# Minibinder variants against [ribosomal protein bS18]-alanine N-acetyltransferase

A tryptophan on a surface helix marked the centre of the site on the target, [ribosomal protein bS18]-alanine N-acetyltransferase. All structures, and all effects of a change on binding, were computed rather than measured.

Target sequence: MRWWDIDPVLGLEHELFPEDAWSAGMFWSELAHARGPGATRRYVVAEEPATGRIVGYAGLAAAGDLADVQTIGVVRDHWGGGLGSELLTDLLKHATAFECTAVLLEVRVDNTRAQKLYERFGFEPIGFRRGYYQPGNIDALVMRLHVQETETD

Starting binder sequence: QNREAFLFYNRRRAPEGLDEIDRIGEAFYQEELAEYEEEYPEEERARLKRRFARYYQDFLDDQAELRRLAAQ

A model of the two together, with the target as the first chain:
């Protein structure tokens, strides 16, 4: 993801997350932290090859040995094709590259589709954050995946 | 309206602190601006610079709001 992707990504944010869409400033800040040898972020977009249309995006933040899936979105006309799984796979590879041992995320308790995706990857519920999503006062389900390094063999 | 989500998002970044976040955000602005000012036609460069400055201004507004809320 580059800064010129912010506008098309914001379009998807408002479509997919109308109540809790990120601001341009939030994406700016993540991109600022995703560059250079001290990078602590991984932000990606998925483009439709024929048109260059952005059809998905995802972002990961690392802090010490914990990574957090900050956002993941797929345009509705590309649902069911495995793009969400591809984006999440890329983020988890980067959690390993950041030397993280666990990945956390928050997801709306009413977002069954996203929860099923995370469960297929082995994420497990570990708690809730009450009223995390505003103004609707929706709880977040907190999920965790242990990033197990297979022994070097 | 999304004050709680905005505060919670920025608390997860807490190890960096607000001053460090500002420094990194400004450094990104200056470096990207320098790369693009020399590579584009004048009219196209002016248009891209306005979009670029708008994103940076949104970031600055977010940081100001965070400091305002922290002072309460």
């Amino acid at each position: 993801m580059r800064w010129w992707d912010i506008d098309p990504v914001l379009g998807l944010e408002h479509e997919l997350f109308p109540e809790d869409a990120w601001s341009a400033g939030m994406f700016w800040s993540e991109l600022a932290h995703a560059r250079g040898p001290g990078a602590t972020r991984r932000y990606v977009v998925a483009e439709e090859p024929a048109t260059g249309r952005i059809v998905g995006y995802a972002g990961l933040a690392a802090a010490g040995d914990l990574a957090d899936v900050q956002t993941i979105g797929v345009v509705r006309d590309h649902w069911g094709g495995g793009l969400g799984s591809e984006l999440l796979t890329d983020l988890l590879k980067h959690a390993t590259a950041f030397e993280c041992t666990a990945v956390l995320l928050e997801v709306r308790v009413d977002n069954t589709r996203a929860q099923k995706l995370y469960e297929r990857f082995g994420f497990e519920p570990i708690g809730f954050r009450r009223g995390y999503y505003q103004p609707g006062n929706i709880d977040a389900l907190v999920m965790r995946l242990h990033v197990q390094e297979t022994e070097t063999d | 309206q999304n004050r709680e989500a905005f505060l919670f998002y920025n608390r997860r970044r807490a190890p960096e602190g607000l001053d460090e976040i500002d420094r990194i955000g400004e450094a990104f602005y200056q470096e990207e601006l320098a790369e693009y000012e020399e590579e584009y036609p004048e009219e196209e460069r002016a248009r891209l610079k306005r979009r670029f400055a708008r994103y940076y201004q949104d970031f600055l507004d977010d940081q100001a709001e965070l400091r305002r809320l922290a002072a309460q």

The binder had 72 residues and three helices. Helices 2 and 3 surrounded the central tryptophan, target W28, and nearby target W3, while helix 1 lay against target D20, M26 and Q134. Each design was made from, and compared with, the best one so far, called the reference.

## F28W

F28W produced weaker predicted binding, and the starting design remained the reference. Binder F28, in helix 2, had rested against target W28, L31, A32 and R35. The variant could not be placed reliably, so its contacts were unknown, but the larger indole may have been too bulky for that space.

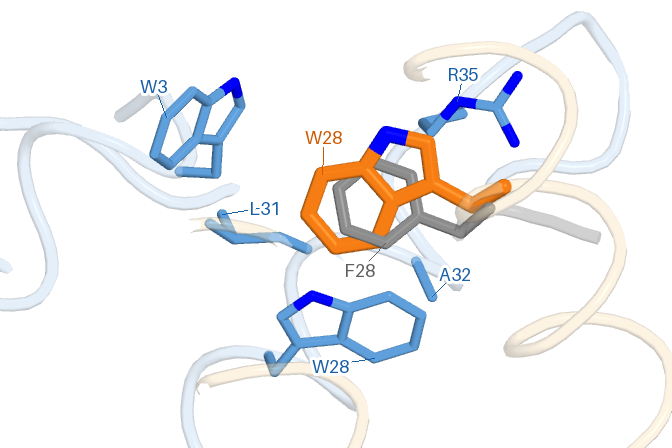
F28W near target W28, L31, A32 and R35, with the old side chain in gray, the new one in orange and target residues in blue. In every panel, a dashed line is a polar contact in that particular model; the text follows the consensus of the predictions, so the two can differ.

## F6L

Predicted binding strength for the F6L variant was higher than for the reference, and the change was carried forward. Both side chains touched target M26 from helix 1. With leucine, binder Y9 gained hydrogen bonds to target S29 and the M26 backbone, and binder R13 no longer sat near the like charge of target R41. The smaller residue probably let the helix settle more favorably.

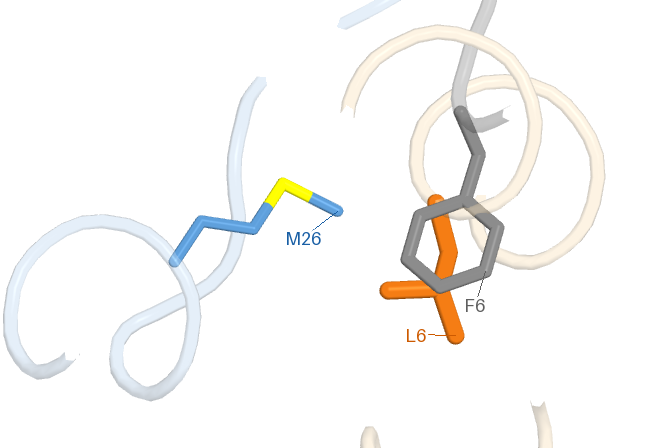
F6L beside target M26.

## Y9V and F52Y

Y9V with F52Y made modelled binding far weaker, and neither was kept. Binder Y9, in helix 1, had lain against target W22, M26 and E30 while hydrogen bonding to S29, E30 and the M26 backbone. Binder F52, in helix 3, had touched target W3 and W28. No dependable complex emerged. Valine's short, nonpolar side chain or the new hydroxyl beside the tryptophans could have been responsible.

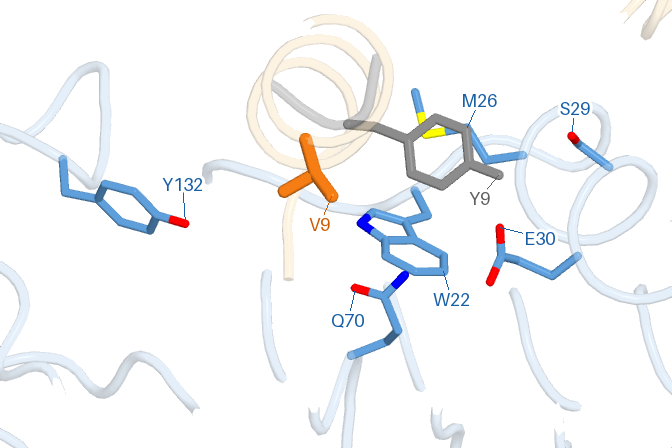
Y9V, with the variant laid onto the earlier design's pose, near target W22, M26, S29 and E30.

## I24S and Y56M

Set against the reference, the variant with I24S and Y56M was far inferior in computed binding and was dropped. Binder I24, in helix 2, had covered target A32 and H33, and binder Y56, in helix 3, had met target W28. The variant's placement was uncertain, although a loss of nonpolar packing at either position was plausible.

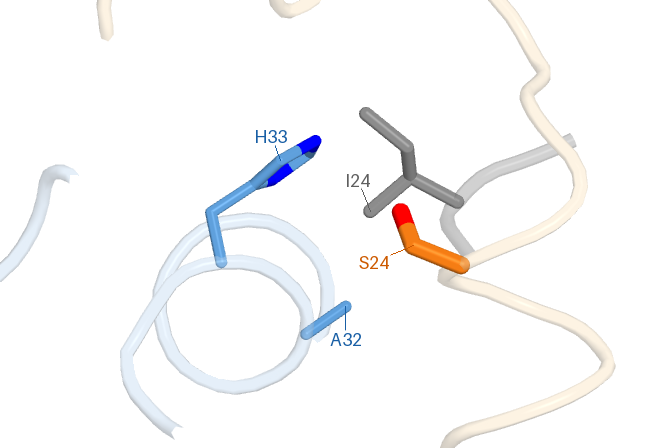
I24S beside target A32 and H33.

## A5W and I21Y

The design carrying A5W and I21Y was predicted to engage the target far less strongly than the reference, which was retained. Binder position 5, in helix 1, exchanged contact with target D20 for Y132. In helix 2, binder Y21 still touched target H33 and added a hydrogen bond to target R41. However, hydrogen bonds from binder Y9 to target S29 and from binder R12 to target Q70 disappeared, suggesting that added bulk had disturbed helix 1.

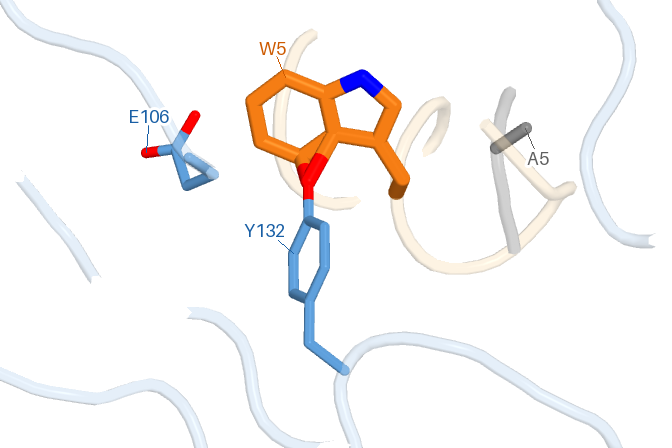
A5W, with the old binder laid onto the new pose, near target E106 and Y132.

## R12K

In terms of predicted binding, R12K was neither a gain nor a loss, and the reference stood. Lysine preserved the salt bridges from helix 1 to target D68 and E106 but gave up arginine's hydrogen bond and packing with target Q70. The Q70 contacts therefore appeared dispensable.

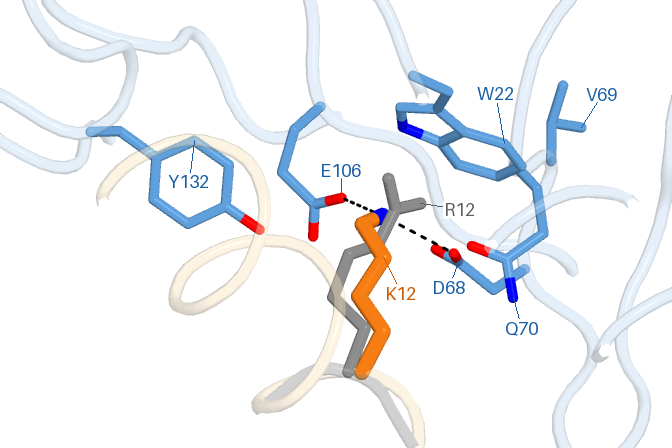
R12K among target D68, Q70 and E106.

## F8R

F8R produced tighter predicted binding, and this design became the reference. Binder F8, in helix 1, had touched only target Y132. Arginine kept that contact, reached target Y133, hydrogen bonded to the Y132 backbone and formed a salt bridge with target D20. These loops seemed to suit a hydrogen bond donor better than a purely nonpolar ring.

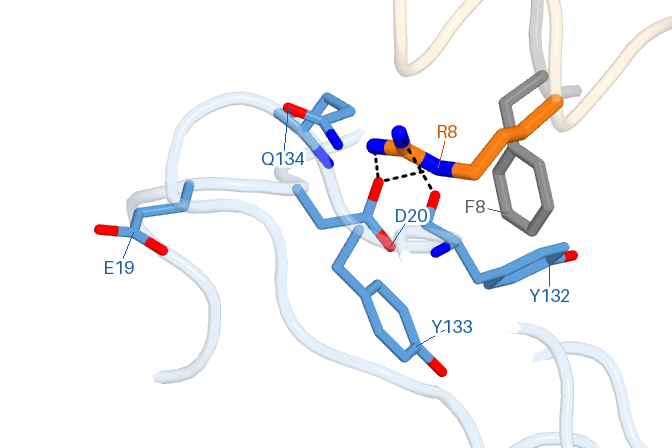
F8R near target D20, Y132 and Y133.

## E4Q

Computed binding strength for the E4Q variant seemed level with the reference, and the change was not adopted. Either side chain lay against target Q134 from helix 1, so the charge appeared unimportant. Elsewhere, binder R54 lost its salt bridge to target D7 and binder Y55 its contact with target A24, without evident cost.

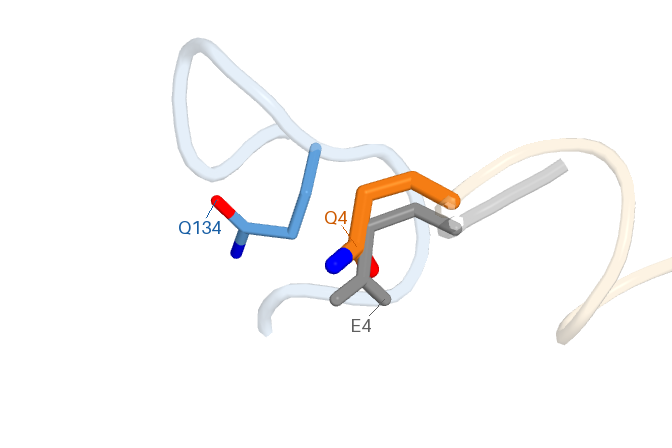
E4Q beside target Q134.

## Y9H and R12N

Y9H with R12N made no appreciable difference to predicted binding, leaving the reference in place. Binder H9 retained packing with target W22, M26 and E30, but hydrogen bonded only to E30. Binder N12 had a hydrogen bond to target D68 in place of the salt bridges, and binder E16 lost its bond to target H33. Helix 1 apparently tolerated a sparser polar network while a ring occupied position 9.

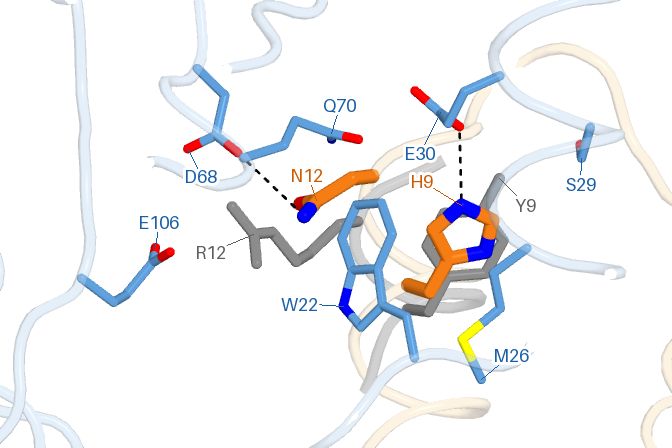
Y9H and R12N near target W22, M26, E30, D68 and E106.

## E4S and R8Y

Compared with the reference, the variant with E4S and R8Y was inferior in modelled binding and was set aside. Binder S4 no longer reached target Q134. Binder Y8 touched target Y132 and hydrogen bonded to target E106, but lacked arginine's links to target D20, Y133 and the Y132 backbone. A new salt bridge from binder E35 to target R2 evidently did not compensate, and either change could have contributed.

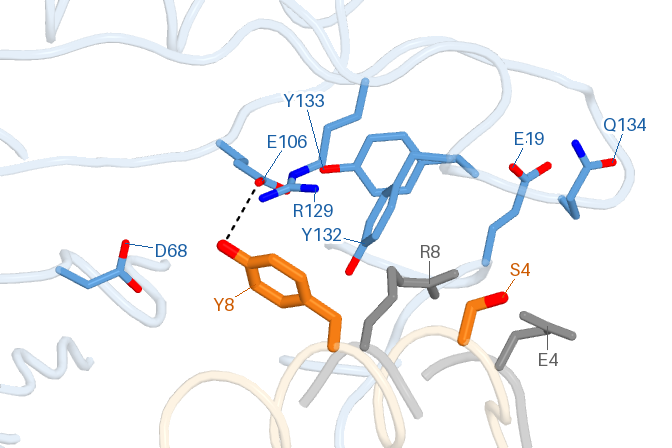
R8Y and E4S near target E106, Y132, Y133 and Q134.

## R12K and Y55L

The design with R12K and Y55L was predicted to engage the target more strongly, and both changes entered the reference. Binder K12 again paired with target D68 and E106. In helix 3, binder L55 kept contact with target W3, I6 and W28 while giving up D7 and A24. Binder Y9 also gained packing against target S29, and binder E35 a salt bridge to target R2. Because R12K alone had been neutral in an earlier background, the gain probably came from leucine fitting this nonpolar patch.

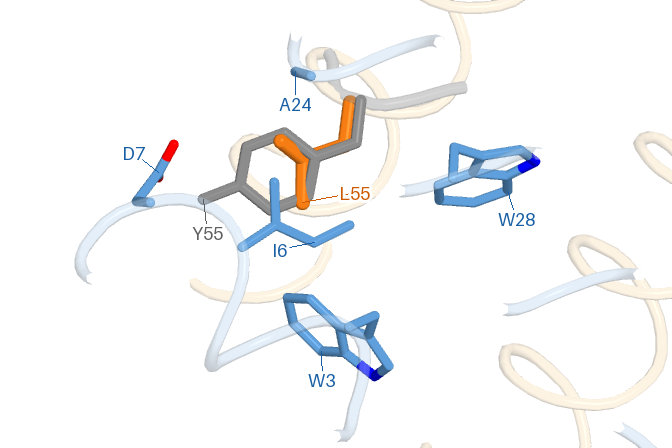
Y55L among target W3, I6, D7, A24 and W28.

## L6E and F28M

For predicted binding, L6E with F28M was a large step backward, and the pair was discarded. Both binder positions kept their target neighbors, but binder Y9 lost its bond to the target M26 backbone and its packing with S29, and binder E16 lost its bond to target H33. A carboxylate against nonpolar target M26, or a flexible chain replacing the binder's F28 ring, could each have been costly.

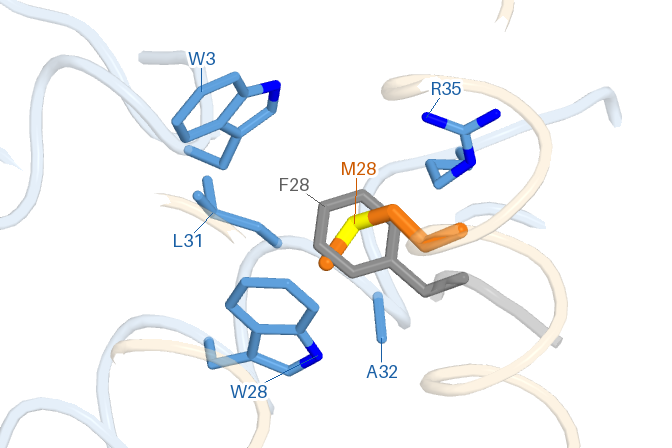
F28M near target W28, L31, A32 and R35.

## Y56M

Y56M alone produced weaker computed binding, so tyrosine stayed. Both residues touched target W28, and the contacts did not explain the difference, though a ring may have matched the indole better. The larger decline when I24S accompanied this change, on an earlier reference, suggested that serine had carried its own cost.

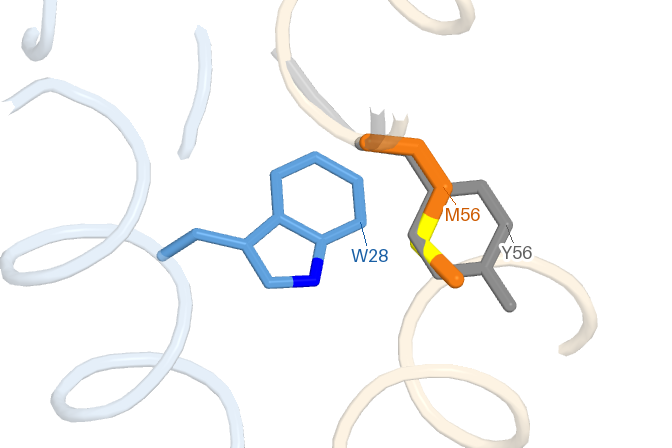
Y56M beside target W28.

## Y9R and E31D

With Y9R and E31D, predicted binding strength was far lower than for the reference, and neither change was retained. Binder D31, in helix 2, preserved the salt bridge to target R35. Binder R9, however, left the site around target W22, M26 and E30 for Y132 and Y133. Binder R8 lost its bonds to target D20 and Y132, while binder R13 paired with target D68 and E106. This rearrangement of helix 1 pointed to Y9R, although that change was not tested alone.

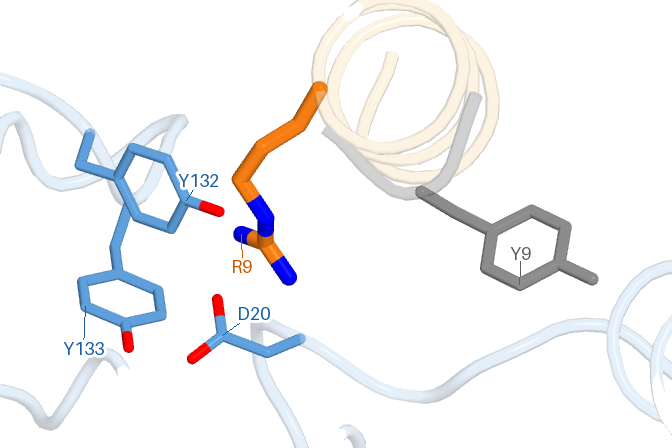
Y9R, with the old binder laid onto the new pose, near target D20, Y132 and Y133.

## R8W and F28V

R8W with F28V made predicted binding much weaker, and the reference was unchanged. Binder W8 touched target W22 and Y132 and hydrogen bonded to the latter, but lacked arginine's salt bridge and backbone bonds. Binder V28 still met target A32 and R35 but fell short of W28 and L31. The decline could not be assigned to either change alone.

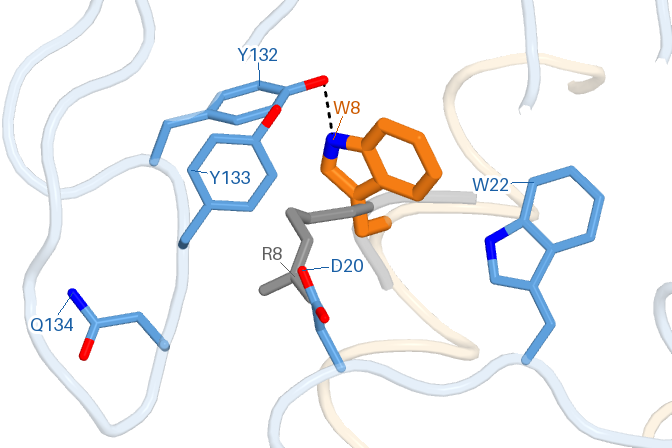
R8W near target D20, W22 and Y132.

## R8N

Set against the reference, the R8N variant was about equal in computed binding, and arginine was retained. Asparagine lost the links to target D20, Y133 and Q134, yet still lay against Y132 and bonded to its backbone. That backbone bond, absent with every aromatic residue tried here, may have mattered more than the charge.

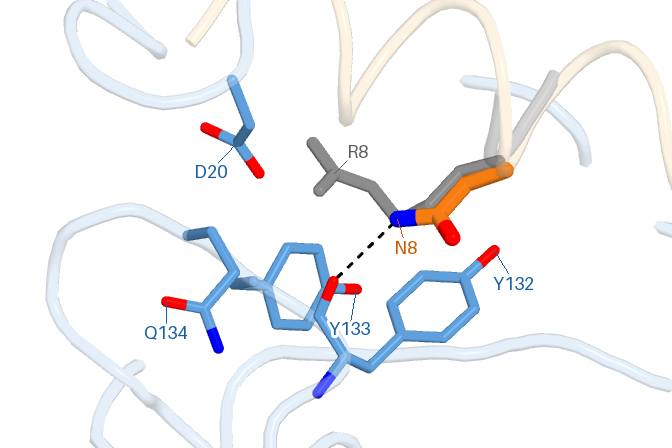
R8N near target D20, Y132, Y133 and Q134.

## I21A

The I21A variant was predicted to engage the target about as strongly as the reference, which it did not replace. Alanine lost the contact with target H33, and binder Y9 lost its bond to the target M26 backbone. Binder E16 came to rest against target H33, possibly making up for the missing isoleucine.

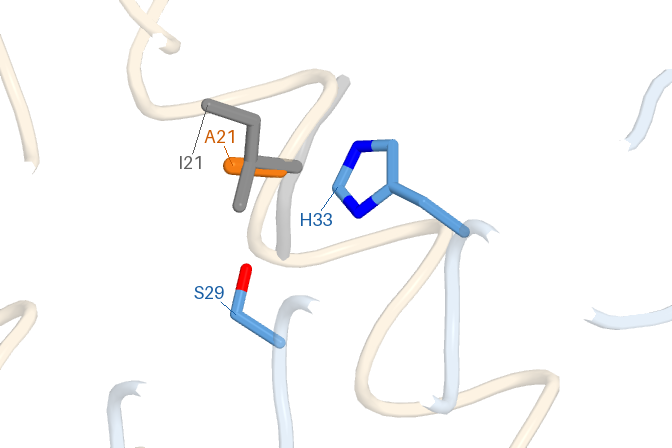
I21A near target S29 and H33.

## R13P

In terms of modelled binding, R13P was a large step backward and was rejected. Binder R13 had hydrogen bonded to target S29, whereas proline made no lasting contact. The binder shifted, and its N2, E4 and R8 lost interactions with target E19, Q134 and Y132, respectively. Proline lacks a backbone amide hydrogen and probably distorted helix 1.

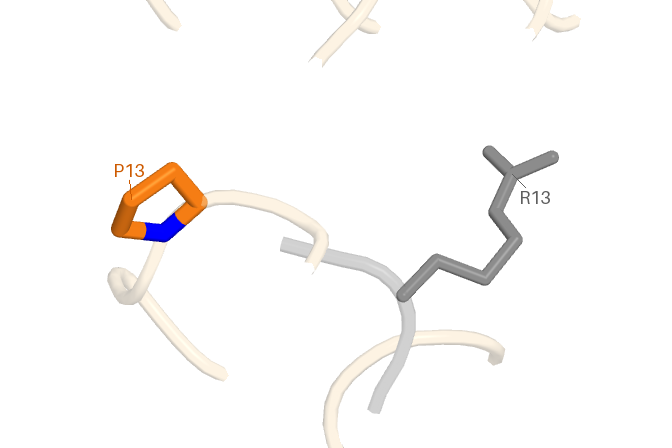
R13P, with the old binder laid onto the new pose and no target residue close enough to draw.

## Q1S and F52L

Q1S with F52L produced tighter predicted binding, and both were kept. At the binder's N terminus, Q1 had only grazed target S23, and serine had no stable partner. Binder L52 touched target W3 and W28 as phenylalanine had. Binder E32 and Y36 gained hydrogen bonds to target W3, while binder E32 and E35 lost salt bridges to target R2. Leucine may have let the helices fit better around W3, but the two changes were not separated.

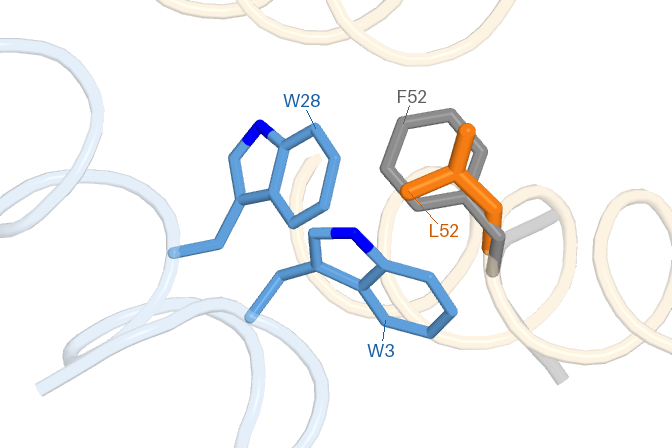
F52L beside target W3 and W28.

## Q1S, F6L, F8R, R12K, F52L and Y55L combined

The best design in the series carried these six changes, and its predicted binding ranked far above that of the starting design. Its interface was modelled with confidence.

Final binder sequence: SNREALLRYNRKRAPEGLDEIDRIGEAFYQEELAEYEEEYPEEERARLKRRLARLYQDFLDDQAELRRLAAQ

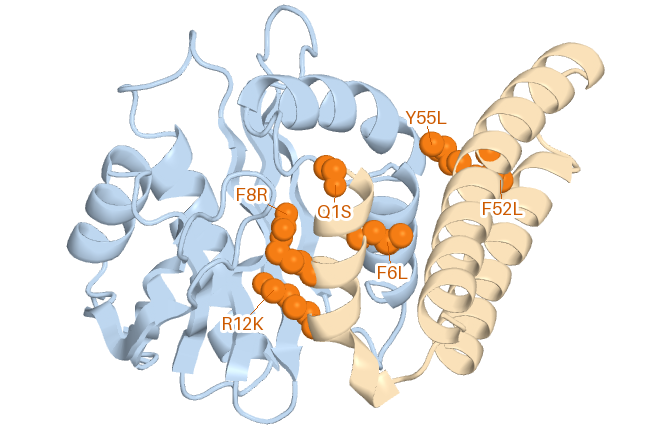
The whole final complex, with the target in pale blue, the binder in pale orange and side chains that differ from the start as orange spheres.

## What the predictions favored

The predictions favored a nonpolar face around target W3 and W28, with aromatic residues at binder positions 28 and 56 and leucines at 52 and 55. Binder Y29 and F59, which were never varied, also lined target W28, and binder I24 covered target A32 and H33. At the rim, binder E31 and R54 paired with target R35 and D7.

Along binder helix 1, they favored leucine at position 6 against target M26, a donor such as arginine or asparagine at 8 for the target Y132 backbone, and a polar ring at 9 that could touch target W22 and M26 while bonding to E30. Lysine or arginine at binder position 12 complemented target D68 and E106, although asparagine was tolerated alongside Y9H. The binder also accepted glutamine at 4 and alanine at 21.

The clearest changes to avoid, each predicted to weaken binding on its own, were proline at binder position 13, tryptophan at 28 and methionine at 56. Designs with added bulk at 5 and 21, an acid at 6, tyrosine or tryptophan at 8, serine at 24, or no ring at 9 or 28 were also disfavored, though that evidence came only from paired changes.